Nanobody replacements against an SHSP domain-containing protein

The target is an SHSP domain-containing protein from Candidatus Lokiarchaeota.

Target sequence: MSTVEKEKEMVEKKEEVAESKKSEEEIKYRIRPTRYLNYDCIENKWEMEFHLPGVPKENVKFKILNDAYSLEAKRDQALYHSSEYLPFEIDTDSVKAEYNNGLLYVSGKIKDPMADAVEIKLN

Starting nanobody, numbered sequentially rather than by an antibody scheme: QVQLQESGGGLVQAGGSLRLSCAASGSISDFIAGGWYRQAPGKQRELVAAIFSDGNTEYANSVKGRFTISRDNAANTVYLQMNSLKPEDTAVYYCNVIYEDSSYWGDPYWGQGTQVTVSS

Modelled complex:
């Protein structure tokens, strides 16, 4: 195989891979998923659900921090995105997530608000 | 901004058919997607069917072959044709539509729900 034929073959493979990646990563729609949030500061419990029609489980990425979450979910040409701060801190070890039929259900406990409390001296 | 009017629910015997309609009005923009969810007593809400602006559709496995989602662009209406209904299809059905806002993000709108009851 001549050097020219090798270079042409490599260019064709590069173009095929690039077109495949662009096709898989091409986003035509950016959607704010419907979210429901319920929490109870007396029982220190919270739950959320997100509606992600048509998104396969392996394409759902859900991350949490102490008082925030980030959701990205991709289906074909649609990207669902939601990132918000919560009105409470999350006990991150307590978090459970289930995904069924385009519904992401997440639940957990609220971190004890007094866990890091410091008593203030009165004068 | 967008108001949804759901209709077509009711009581039907097993094996029967119903057609749900979800008509959008108000400040209508570019349609991105529409769909139907349902919730039976004591169960979580589940996706039934979805339709995207390019015509692609998706169905829950439990309704494939029996239900058909469609859209009339001129009427801003999403339909769910439900055939061969089973008692297991009994639920409140919620319409969801997604329209593009001025920042080019899709914003979802929900109907109030319509009861479908399938008697054996």
């Amino acid at each position: 195989m001549s050097t020219v034929e090798k270079e042409k073959e490599m260019v064709e493979k590069k173009e095929e891979v690039a077109e495949s990646k662009k096709s898989e990563e091409e986003i035509k729609y950016r959607i704010r998923p419907t979210r429901y949030l319920n929490y109870d500061c007396i029982e220190n419990k919270w739950e959320m659900e997100f509606h992600l029609p048509g998104v396969p489980k392996e394409n759902v990425k859900f991350k949490i921090l102490n008082d925030a979450y980030s959701l990205e979910a991709k289906r074909d040409q649609a990207l669902y995105h939601s990132s918000e701060y919560l009105p409470f801190e999350i006990d991150t070890d307590s978090v459970k997530a289930e995904y069924n039929n385009g519904l992401l259900y997440v639940s957990g406990k609220i971190k004890d608000p007094m866990a890091d409390a410091v008593e203030i001296k009165l004068n | 901004q967008v108001q949804l009017q759901e209709s077509g629910g009711g009581l039907v015997q097993a094996g029967g058919s119903l057609r749900l309609s979800c008509a959008a009005s108000g400040s209508i923009s570019d349609f991105i997607a529409g769909g139907w969810y349902r919730q039976a007593p004591g169960k979580q809400r589940e996706l039934v069917a979805a339709i995207f602006s390019d015509g692609n559709t998706e169905y829950a496995n439990s309704v494939k072959g029996r239900f058909t989602i469609s859209r009339d662009n001129a009427a801003n209406t999403v339909y769910l044709q439900m055939n061969s209904l089973k008692p297991e299809d009994t639920a409140v059905y919620y319409c969801n539509v997604i329209y593009e806002d001025s920042s080019y993000w899709g914003d979802p709108y929900w109907g109030q729900g319509t009861q479908v009851t399938v008697s054996s």

Every structure and binding outcome here comes from computation, not experiment.

1. The binder's Asp30, in CDR1, has no steady contact with the target. With glutamate in its place, is predicted binding better or worse? Better, and this candidate becomes the best design so far. Glu30 lies against the target's Tyr29 and hydrogen-bonds to it. Glutamate keeps the negative charge and adds one carbon, which probably supplies the reach that aspartate lacks.

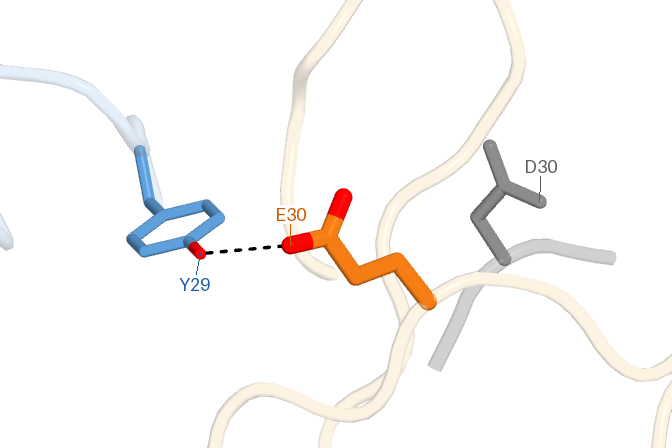
Glutamate (orange) in place of the binder's Asp30 (gray), with the target's Tyr29 (blue). Here and below, any dashes link polar atoms that lie close in one sampled model; the description keeps to bonds found in a majority of the models.

2. The binder's Asp54, in CDR2, sits near a like charge, the target's Asp76. If I put arginine in its place, does binding go down? Yes, predicted binding drops sharply, so Asp54 stays. No reliable bound arrangement emerges. Reversing the charge might seem to relieve a repulsion, but this patch also holds the target's Arg75, which may favor a small acidic neighbor.

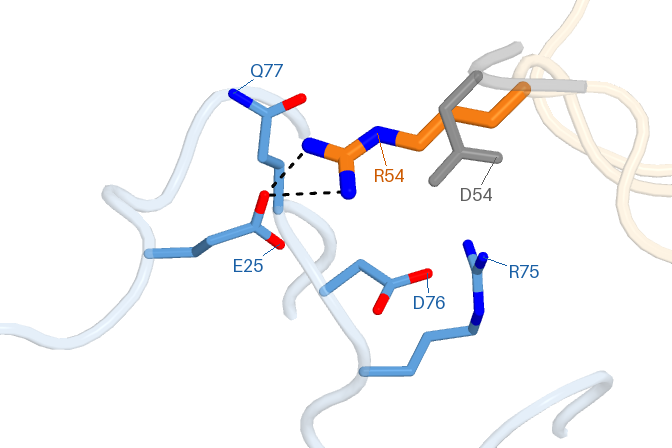
Arginine in place of the binder's Asp54, with the target's Glu25, Arg75, Asp76 and Gln77.

3. The binder's Ile32 touches the target's Tyr29, its Tyr59 has no steady contact, its Asp107 forms a salt bridge with the target's Arg32, and its Pro108 rests on the target's Thr34. Would it lose grip with leucine in place of Ile32, tryptophan in place of Tyr59, tyrosine in place of Asp107 and isoleucine in place of Pro108? Yes, the modelled grip loosens greatly, and none of these is kept. The candidate cannot be placed on the target with confidence. Losing the charge pair or proline's rigidity could contribute, but the effects cannot be separated.

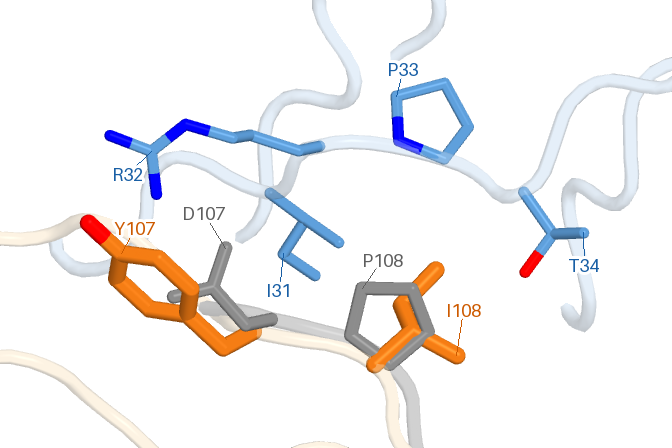
Isoleucine in place of the binder's Pro108 and tyrosine in place of Asp107, laid onto the earlier pose beside the target's Ile31, Arg32, Pro33 and Thr34.

4. Would tryptophan in place of the binder's Asp54, the acid near the target's Asp76, hurt its grip? Yes, predicted binding is much weaker, and the candidate is set aside. How it would sit on the target is uncertain. Since a neutral ring fares poorly just as arginine does, the position may need aspartate's charge, its small size or both.

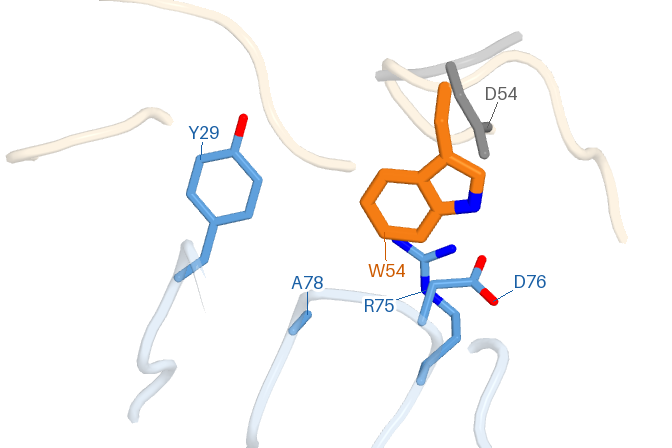
Tryptophan in place of the binder's Asp54, laid onto the earlier pose beside the target's Tyr29, Arg75, Asp76 and Ala78.

5. The binder's Phe52 lies against the target's Pro53, Gly54 and Arg75, while its Tyr59 has no steady partner. Its Ile98 touches the target's Ile31, and its Asp107 pairs with the target's Arg32. Is a candidate with tyrosine in place of Phe52, phenylalanine in place of Tyr59, tryptophan in place of Ile98 and asparagine in place of Asp107 better, worse or tied? Far worse in the prediction, so the best design so far stands. There is no dependable model of the complex to inspect. Added bulk at packed positions and the loss of an acid are plausible causes, though no single replacement can be blamed.

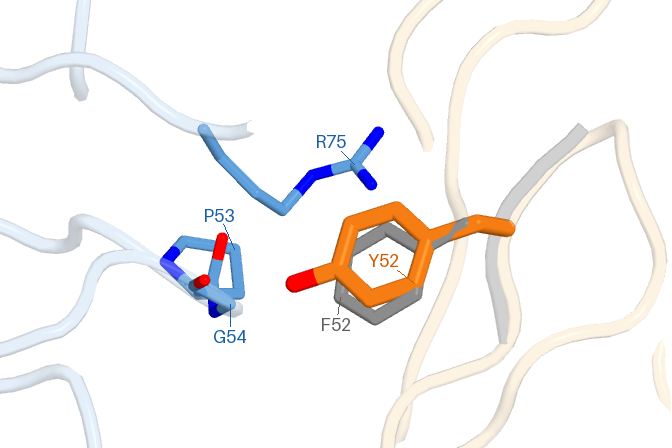
Tyrosine in place of the binder's Phe52, laid onto the earlier pose beside the target's Pro53, Gly54 and Arg75.

6. The binder's Ser53, in CDR2, only grazes the target's Tyr29. How does tyrosine in its place alter the interaction? The computed interaction is greatly enhanced, and Tyr53 is carried forward with Glu30. The new ring rests against the target's Tyr29, and the residue hydrogen-bonds to the backbone of the target's Gln77. Next door, the binder's Asp54 gains a salt bridge with the target's Arg75. Tyrosine probably spans a gap that serine cannot, offering both a packing surface and a distant hydroxyl.

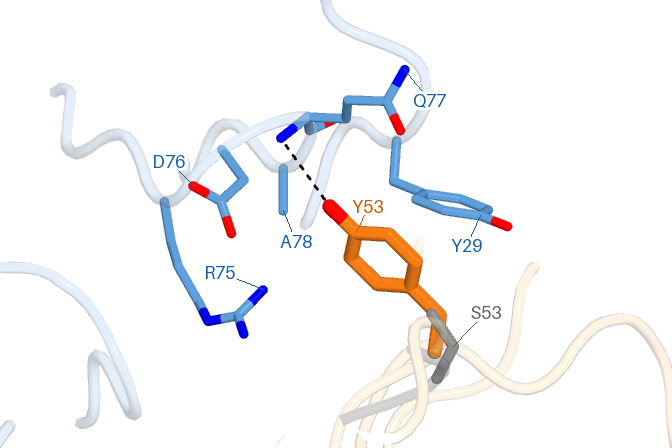
Tyrosine in place of the binder's Ser53, with the target's Tyr29, Arg75, Asp76, Gln77 and Ala78.

7. The binder's Asn56, in CDR2, makes only faint contact with the target's Arg75. If I order the candidate with glycine in its place, should I expect better or worse binding? Neither: predicted binding is about the same, and the replacement is not adopted. Glycine's contact is just as faint, suggesting that the asparagine side chain contributes little.

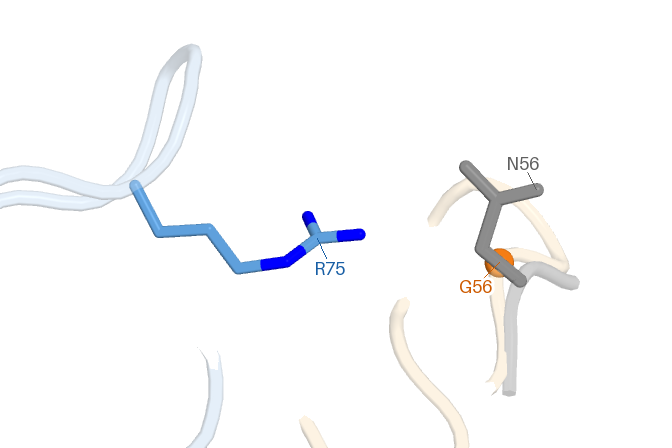
Glycine in place of the binder's Asn56, with the target's Arg75.

8. The binder's Glu100, in CDR3, leans on the target's Tyr29. If I introduce leucine in its place, does binding go down? No, it is predicted to hold steady, and the best design so far is unchanged. Leucine only brushes that ring, so neither glutamate's charge nor its packing appears essential.

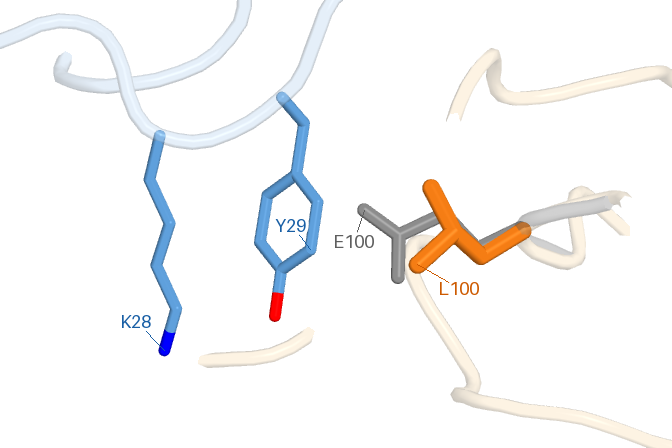
Leucine in place of the binder's Glu100, with the target's Lys28 and Tyr29.

9. In CDR1, Phe31 skims the target's Tyr29, and Ile32 contacts the target's Tyr29 and Ile31. In CDR3, Trp105 covers the target's Arg30, Ile31, Arg32 and His81, and Asp107 pairs with that same Arg32. Would the binder lose grip with methionine in place of Phe31, phenylalanine in place of Ile32, glutamate in place of Trp105 and glutamine in place of Asp107? Yes, its predicted grip loosens, and the candidate is dropped. Met31 has no steady contact, Phe32 keeps isoleucine's partners, and the binder's Glu30 stops packing against the target's Tyr29. Glu105 forms salt bridges with the target's Arg30 and Arg32 and a hydrogen bond to its His81, but loses its Ile31. Gln107 trades the salt bridge for a hydrogen bond. The new polar contacts may not repay what is lost, though no replacement is tested alone.

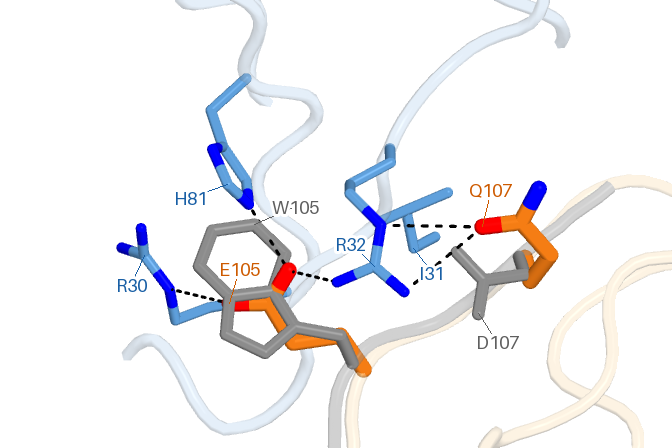
Glutamate in place of the binder's Trp105 and glutamine in place of Asp107, with the target's Arg30, Ile31, Arg32 and His81.

10. The binder's Asp101, in CDR3, forms a salt bridge with the target's Arg32. Would tyrosine in its place hurt the grip? Yes, modelled binding weakens severely, so Asp101 remains. The prediction settles on no trustworthy complex. A bulky, neutral ring cannot reproduce the charge pairing, which is a likely cause.

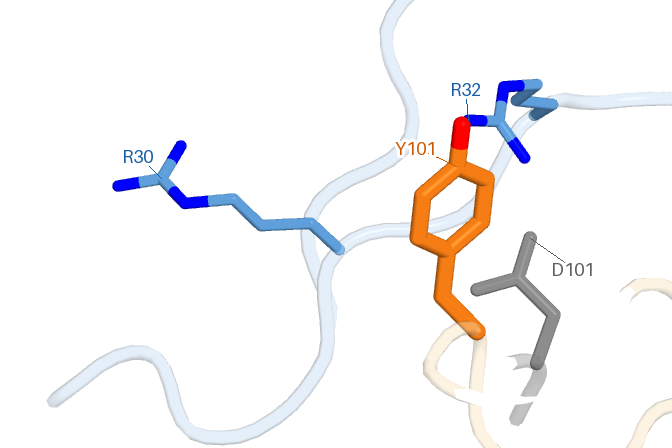
Tyrosine in place of the binder's Asp101, laid onto the earlier pose beside the target's Arg30 and Arg32.

11. The binder's Phe52, in CDR2, nestles against the target's Pro53, Gly54 and Arg75. Is tyrosine in its place, with nothing else changed, better, worse or a tie? It is predicted to be far worse, and Phe52 is retained. No convincing binding position is found. The only addition is a hydroxyl, which may lack room or a hydrogen-bonding partner. This replacement could also account for candidate 5, without clearing the others made there.

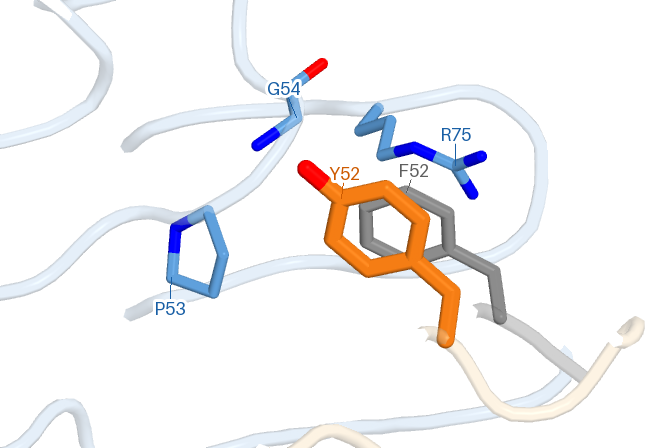
Tyrosine in place of the binder's Phe52, with the target's Pro53, Gly54 and Arg75.

12. The binder's Asp54 now pairs with the target's Arg75 while staying near the target's Asp76. How does proline in its place alter the interaction? The computed interaction is greatly diminished, and aspartate stays. Proline makes no steady contact. The binder's Glu30 also loses its hold on the target's Tyr29, and its Leu47 loses a backbone hydrogen bond to the target's Asn101. Proline may distort the loop, but all three replacements here remove the acid, which suggests that the charge matters.

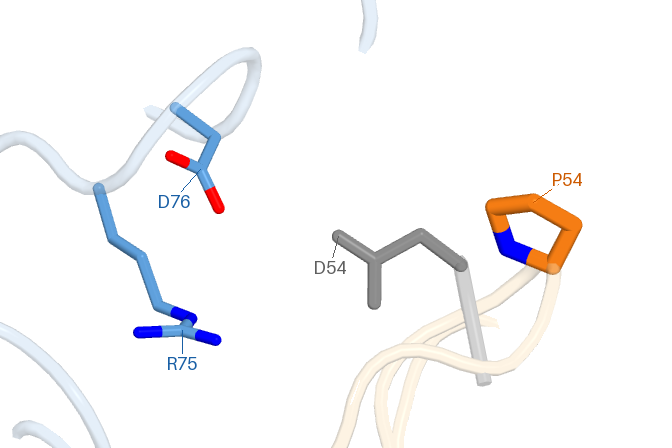
Proline in place of the binder's Asp54, with the target's Arg75 and Asp76.

13. In CDR2, Asn56 grazes the target's Arg75, and Glu58 grazes the target's Gly54 and Arg75. In CDR3, Glu100 rests on the target's Tyr29, and Tyr104 brushes the target's Arg30. Is binding better or worse with glycine in place of Asn56, threonine in place of Glu58, leucine in place of Glu100 and glycine in place of Tyr104? Better: predicted binding improves, and all four are carried forward. The new residues only lightly touch the target's Arg75, Gly54, Tyr29 and Arg30, respectively, which explains little. However, the binder's Ser103 gains a hydrogen bond to the target's Arg32, perhaps because CDR3 settles differently. Gly56 and Leu100 are each neutral alone, so the gain presumably involves the other replacements or the combination.

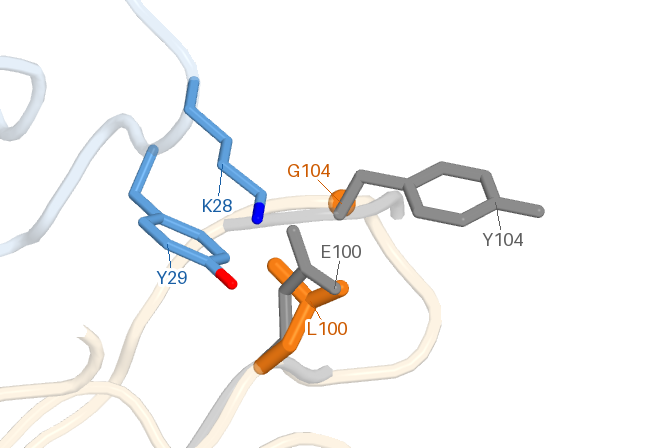
Leucine in place of the binder's Glu100 and glycine in place of Tyr104, with the target's Lys28 and Tyr29.

14. The binder's Gly106, in CDR3, hydrogen-bonds backbone to backbone with the target's Arg30 and Arg32. If I put aspartate in its place, does binding go down? Yes, it falls steeply in the prediction, and glycine is kept. The backbone bonds survive, and the binder gains a Glu30 salt bridge to the target's Lys28 and Leu100 packing against the target's Tyr29. Yet the binder's Ile32, Gln44 and Asp101 lose their respective contacts with the target's Ile31, Leu103 and Arg32. Making room for a side chain here probably shifts the wider interface.

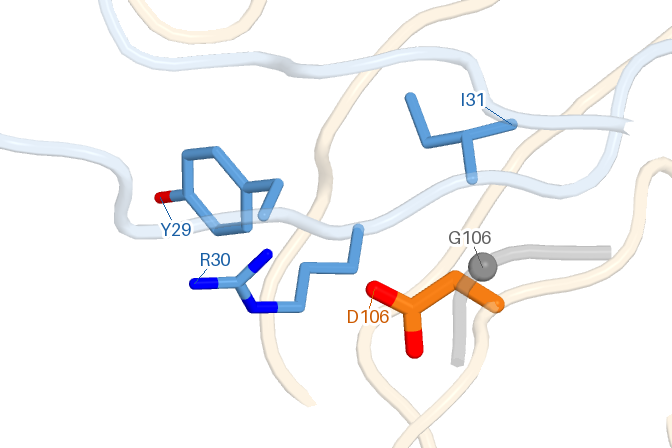
Aspartate in place of the binder's Gly106, with the target's Tyr29, Arg30 and Ile31.

15. The binder's Ile32, in CDR1, sits against the target's Tyr29 and Ile31. With asparagine in its place, would the binder lose grip? Yes, its modelled grip is far looser, so isoleucine stays. Asn32 gives up that packing and hydrogen-bonds to the target's Arg75. The binder's Glu30 lets go of the target's Tyr29 as its Leu100 settles against that ring, and its Tyr53 exchanges the hydrogen bond to the backbone of the target's Gln77 for another to the same residue. A polar amide seems a poor match for this hydrophobic patch.

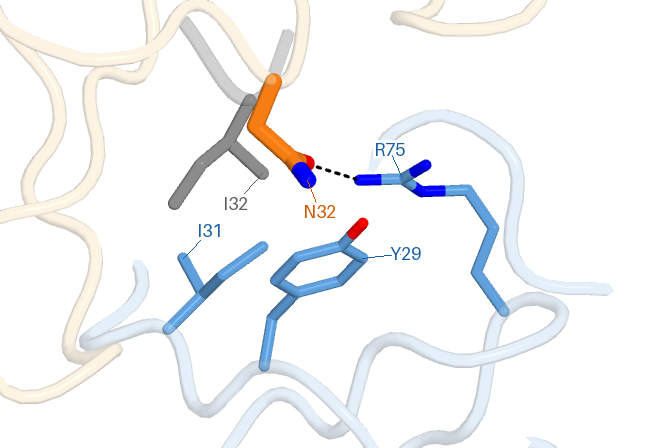
Asparagine in place of the binder's Ile32, with the target's Tyr29, Ile31 and Arg75.

The best design overall is candidate 13, carrying Glu30, Tyr53, Gly56, Thr58, Leu100 and Gly104. It is predicted to bind far better than the starting nanobody, and its interface is modelled with confidence.

Final sequence: QVQLQESGGGLVQAGGSLRLSCAASGSISEFIAGGWYRQAPGKQRELVAAIFYDGGTTYANSVKGRFTISRDNAANTVYLQMNSLKPEDTAVYYCNVIYLDSSGWGDPYWGQGTQVTVSS

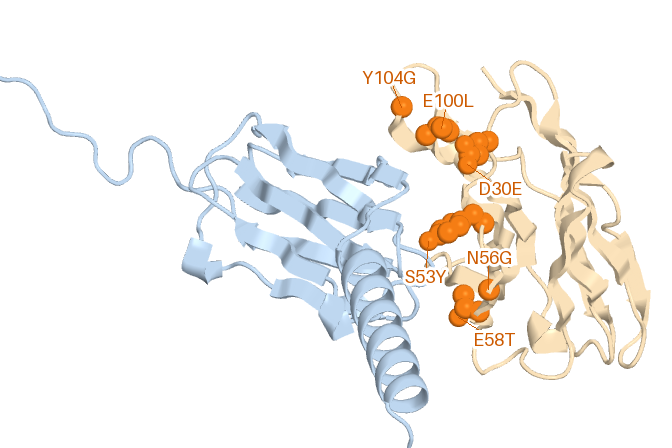
The whole final complex, with the target pale blue, the binder pale orange and side chains that differ from the start as orange spheres.

The predictions favor a binder that surrounds the target's Tyr29 and Ile31, using glutamate at position 30, hydrophobic side chains at 32 and 98, and tyrosine at 53. Near the target's Arg75, they favor phenylalanine at 52 and aspartate at 54. Along the target's Arg30 to Arg32, they favor a CDR3 that keeps acids at 101 and 107, tryptophan at 105 and glycine at 106, although 98, 105 and 107 are changed only in groups. The binder's Pro108 and its framework residues Tyr37, Gln44, Leu47 and Trp110 extend the modelled interface, while positions 56 and 100 tolerate the replacements tried. The predictions argue against a polar amide at 32, an added hydroxyl at 52, losing the acid at 54 or 101, and aspartate at 106.